Reshaping a nanobody against a Pedobacter receiver domain

The target is a response regulator receiver domain-containing protein from Pedobacter, and the binder is a nanobody (VHH). Every complex described here is a computer model, and every binding outcome is a prediction rather than a measurement.

Target sequence: MPYKIYIVEDDSAIRNVLEMILTDAGYEVLAFENFKGLKTQIELVLPDLILMDMTLQEGNGITFCEELKAAALTAKTPILMMSAHFILNPEEEIPCADGFISKPFDIDDLLSIVGKYVS

Starting nanobody: QVQLVETGGGLVQTGGSLRLSCKASGRTSNILMMGWFRQAPGKERDFVAKIFWRSGRTTYADSVKGRFTISRDNASNMVYLLMNNLKPEDTAVYYCAAFSVDNLELILGGGADYWGQGTQVTVSS

A model of the two together, with the target as the first chain:
């Protein structure tokens, strides 16, 4: 019954704290260090929301976001992009993303943004 | 910056009760958990209880389970420790603590990064 959130974040400290915050908020959370792990899980169970880090060791999170939006299975799944960098016009520069999370994040702001897409 | 102020300490007889209060102020939005620690003279600071700020889920030290209750009031940024059936061994300075995500490695290791100045609890025979 809880909403399912999948997270892709290669920094283990950030990944573990995000899982702690969102699990305590009542979400069912699976966190992955890379996009390959996310793709394997999506073939089994779709999430209600994906949080995707823009910069991953594996590659560019924007490219992965575009891949998910182009695939019929995941085209309607909301994706929030996470970035430490300022983006002047994120909607124009990253049209695949449904929303954006700044790092470092504020817990209340994070929960507010997530709640817009899983309600 | 988070400021924590404890109140409610005092002198009480064995078997008595006391309620400690802690007011959190400043930038509290990044607090994940609040808690209480205590330090008896000449001893290390010991964990007493903690509470997840948003869910209210609690954890207690074995020595206080069943006697102490931690609670919070999110609207007023208050955390409480209700201490029942007090024993002389509970005599200590009690500290309010906040566990924030400002230091990821510290919170993952179970550490608090903000502390009050403490309130004395003395339990007489």

The target's site spans a helical stretch from A13 to A25, loop residues F105 and D106, and the helix carrying I107, D108 and L111. It mixes hydrophobic and acidic side chains. Numbering runs sequentially along each chain, without an antibody scheme. Replacements are always in the binder, and each candidate is compared with the current lead, initially the starting nanobody.

1. Q: In CDR2, F52 rests against target D24, while R54 lies on target I107 and forms a salt bridge with D108. Tell me whether F52Y+R54Y leaves predicted binding better or worse. A: Far worse. The model finds no reliable docked arrangement. Losing the salt bridge is a plausible cause, though this candidate cannot separate the two replacements.

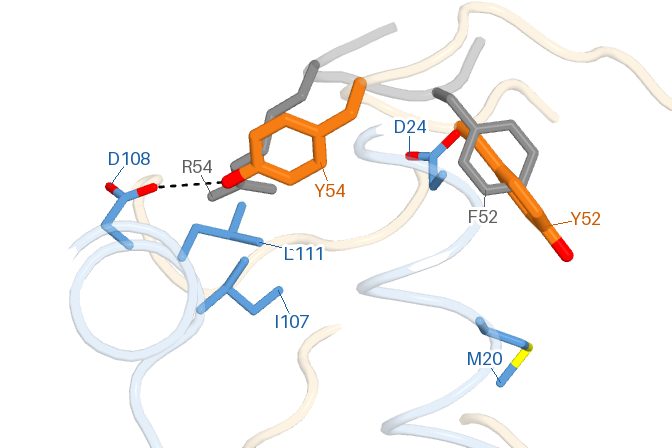
F52Y+R54Y near target M20, D24, I107, D108 and L111, with old side chains gray, new ones orange and target residues blue. The close-ups each come from a single predicted structure, whose polar contacts are dashed; the description keeps to bonds found in a majority of the models.

2. Q: Suppose R54F alone is introduced, at the arginine that touches target I107 and D108. What happens to binding? A: It is predicted to weaken sharply, again without a dependable pose. Phenylalanine cannot pair with a carboxylate, and this design probably relies on R54 to balance the charge of D108.

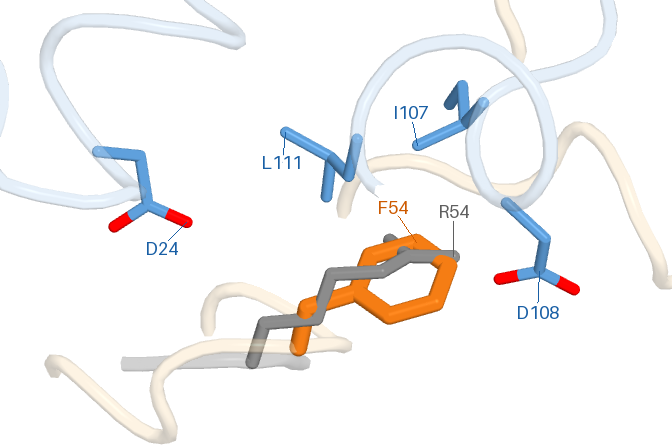
R54F beside target D24, I107, D108 and L111.

3. Q: V101 in CDR3 sits against target V17 and I107. What's V101I likely to do to binding? A: Likely enhance it. Isoleucine keeps both contacts and also reaches target I21 and F105. Its extra carbon appears to fill hydrophobic space while preserving valine's branched shape. This candidate becomes the current lead.

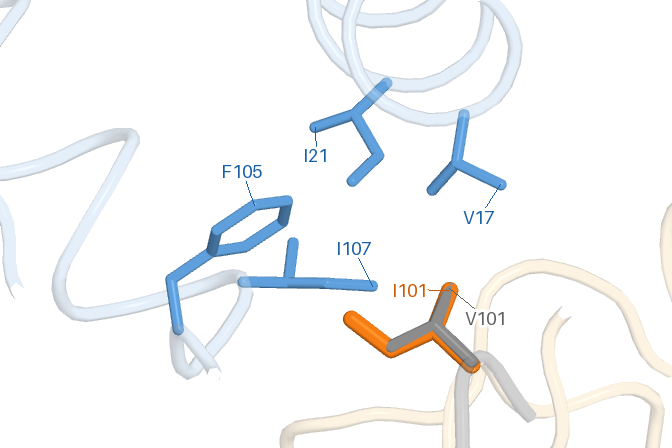
V101I among target V17, I21, F105 and I107.

4. Q: R54 meets target I107 and D108, and I101 nestles among target V17, I21, F105 and I107. Is R54V+I101Y a predicted gain in affinity? A: No, modelled affinity falls steeply, and the docking is uncertain. Valine removes the salt bridge, and tyrosine may crowd the hydrophobic pocket. Either could be responsible.

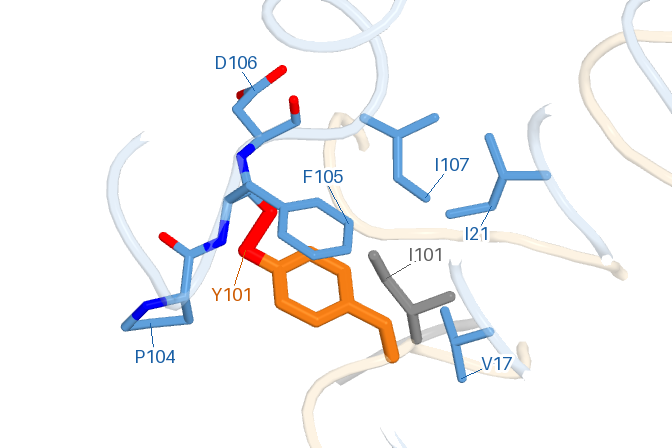
I101Y near target V17, I21, P104, F105, D106 and I107.

5. Q: N30 in CDR1 hydrogen-bonds to the backbone of target I107. Tell me whether N30D makes expected binding better or worse. A: Much worse, with no trustworthy pose. Aspartate is similar in size but lacks the amide's hydrogen-bond donor, and its negative charge is probably unwelcome near target D106 and D108.

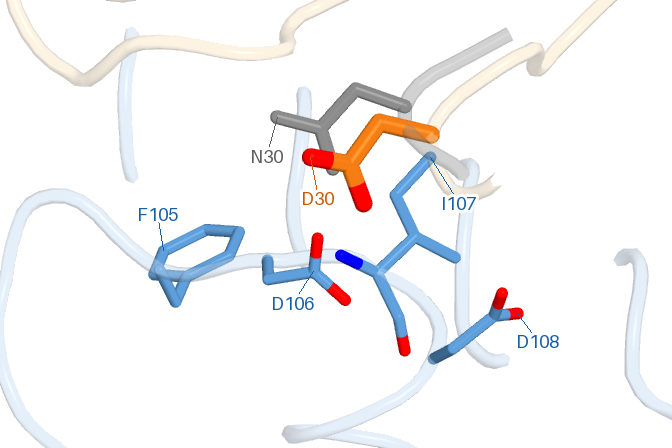
N30D, laid onto the earlier design's pose, beside target F105, D106, I107 and D108.

6. Q: L32 in CDR1 contacts target M20, I21 and I107. Suppose L32M is introduced. How does binding respond? A: It is predicted to weaken greatly. Methionine retains M20 and I21 but loses I107, and binder L108 parts from target N16. The unbranched chain seems less able to join the two target helices.

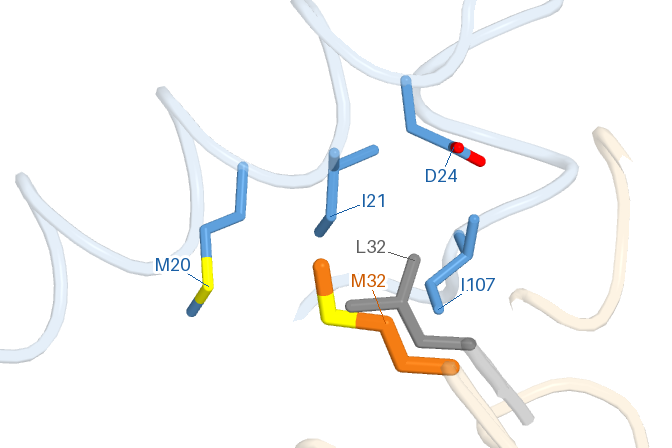
L32M with target M20, I21, D24 and I107.

7. Q: What's L32F, at the same leucine between target M20, I21 and I107, likely to do to binding? A: Likely diminish it severely. No convincing complex emerges, perhaps because the ring is too bulky. Together with the methionine result, this suggests that leucine's shape matters as well as its hydrophobicity.

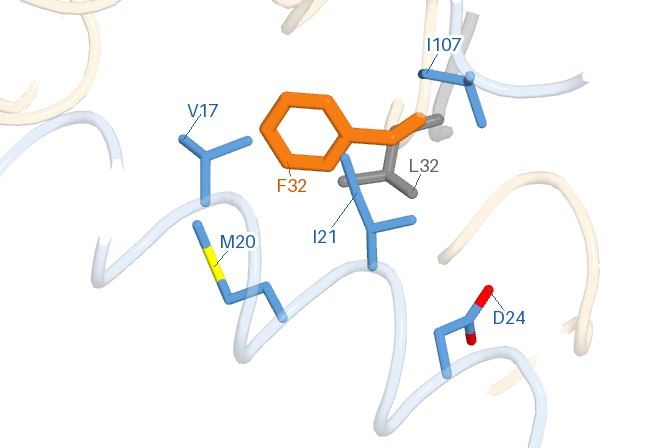
L32F near target V17, M20, I21, D24 and I107.

8. Q: W53 in CDR2 has no lasting contact with the target, and L104 in CDR3 lies on target A13 and V17. Is W53R+L104I expected to raise affinity? A: Yes, predicted affinity improves. R53 forms a salt bridge with target D108, while I104 keeps leucine's partners. Binder R54 leaves target I107, gaining contact with L111 and D24, including a backbone hydrogen bond to the latter. The new charge pair is an attractive explanation, but neither replacement is tested alone. Both enter the current lead.

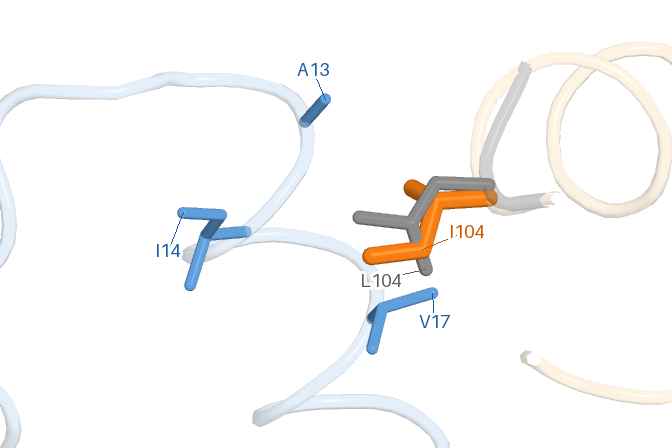
L104I beside target A13, I14 and V17.

9. Q: R53 now pairs with target D108. Tell me whether R53H leaves modelled binding better or worse. A: Worse. Histidine loses the salt bridge and only grazes target D24, although binder N30 gains contact with target D106. Shorter and mostly neutral, histidine is probably a poor partner for the acid.

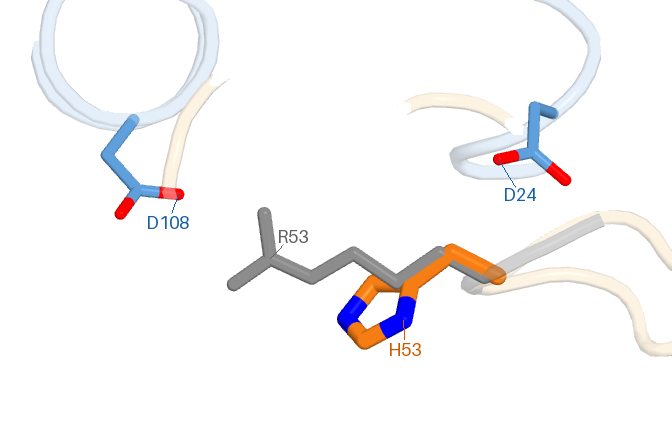
R53H near target D24 and D108.

10. Q: Suppose F52Y is introduced by itself, where the ring rests on target D24. What happens to binding? A: Probably little change at all. Tyrosine keeps the same contact, and its hydroxyl seems to add nothing useful. This points toward R54Y as the trouble in the first candidate, although the background differs. The current lead keeps F52.

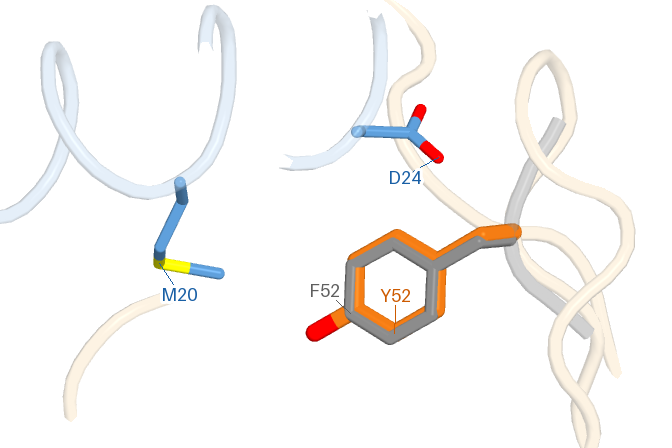
F52Y beside target M20 and D24.

11. Q: E105 in CDR3 only brushes target A13. What's E105I likely to do to binding? A: Likely diminish it a great deal. Isoleucine makes no persistent target contact. Elsewhere, binder S29 loses target D108, L32 loses target D24, and R54 loses its backbone hydrogen bond to D24, while N30 gains target D106. The local contacts do not explain so large an effect, but a change in loop shape might.

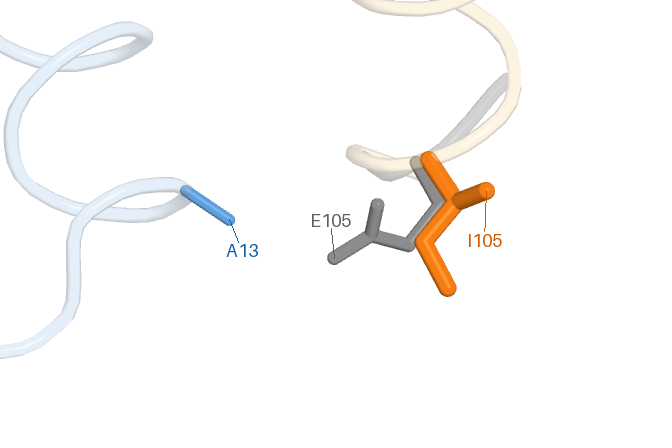
E105I near target A13.

12. Q: F52 lies against target D24, and I101 against target V17, I21, F105 and I107. Is F52N+I101M a computed gain in affinity? A: No, predicted affinity drops heavily, and the binder finds no clear placement. Asparagine gives up the ring's broad surface, and methionine trades a compact branch for flexibility. Their separate effects are unknown.

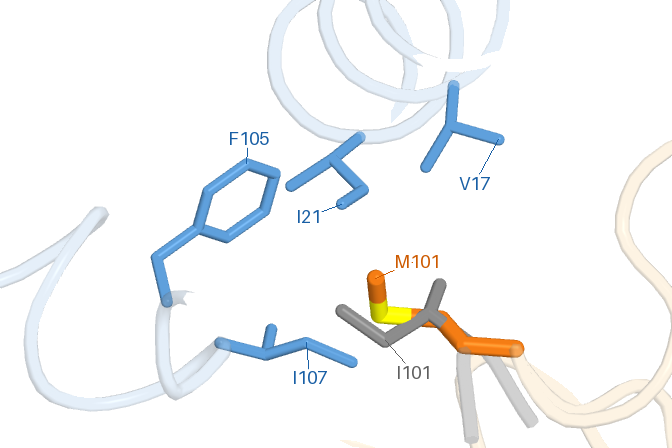
I101M among target V17, I21, F105 and I107.

13. Q: Tell me whether R53G, at the arginine paired with target D108, makes predicted binding better or worse. A: Far worse. Glycine makes only glancing contact with target D24, and binder S29 loses target D108. Like histidine, it forfeits the salt bridge, and extra backbone freedom may explain the larger setback.

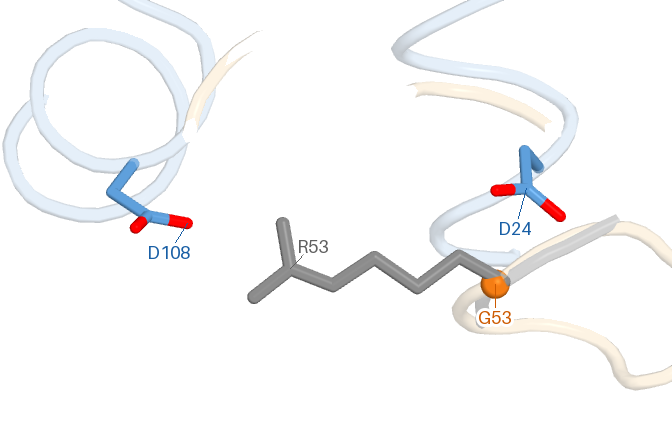
R53G near target D24 and D108.

14. Q: R54 now contacts target D24, A25 and L111, with a backbone hydrogen bond to D24 and a salt bridge to D108. Suppose R54F is introduced here. What happens to binding? A: It is predicted to improve. Phenylalanine gives up the salt bridge, keeps the other contacts and adds target I107. The reversal from the second candidate probably arises because R53 now pairs with D108, freeing position 54 for hydrophobic packing. This becomes the current lead.

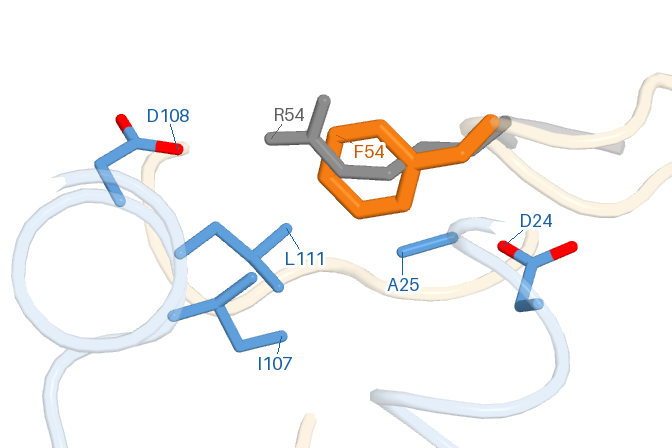
R54F with target D24, A25, I107, D108 and L111.

15. Q: I104 covers target A13 and V17. What's I104G likely to do to binding? A: Likely diminish it substantially. Glycine scarcely reaches either residue. Binder L108 loses target A13 and N16, and F54 loses target A25, although binder L106 gains target M20. Removing the side chain probably leaves a gap and loosens CDR3.

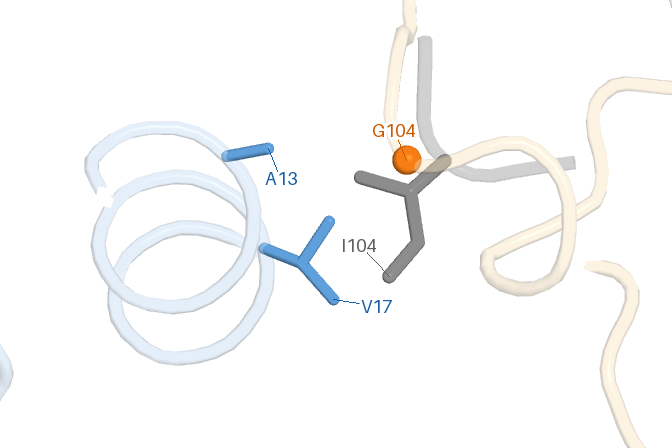
I104G beside target A13 and V17.

The best design overall is the fourteenth candidate, carrying W53R+R54F+V101I+L104I. It has a confidently modelled interface and is predicted to bind far better than the starting nanobody.

Final sequence: QVQLVETGGGLVQTGGSLRLSCKASGRTSNILMMGWFRQAPGKERDFVAKIFRFSGRTTYADSVKGRFTISRDNASNMVYLLMNNLKPEDTAVYYCAAFSIDNIELILGGGADYWGQGTQVTVSS

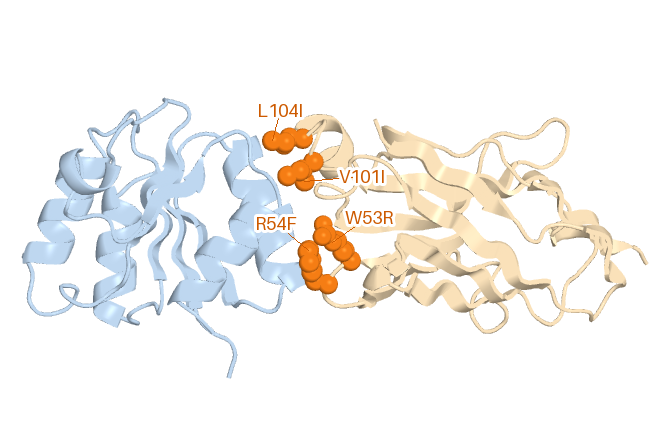
The whole final complex, with the target pale blue, the binder pale orange and side chains that differ from the start as orange spheres.

For this target, the predictions favor branched hydrophobic side chains at the core: leucine at binder position 32 against target M20, I21 and I107, isoleucine at 101 among target V17, I21, F105 and I107, and isoleucine or leucine at 104 over target A13 and V17. They also favor an arginine within reach of target D108. With that arginine at binder position 53, phenylalanine suits 54, covering target A25, I107 and L111. Position 52 accepts phenylalanine or tyrosine against target D24, and position 30 prefers its neutral amide for bonding to the target backbone. Binder S29 and S55, never varied, supply hydrogen bonds to target D106 and D24, respectively.

The predictions argue against leaving target D108 without a positive partner, putting an acid at binder position 30, using methionine or phenylalanine at 32, or cutting 53 or 104 down to glycine. They also disfavor isoleucine in place of binder E105, even though that glutamate makes so little direct contact.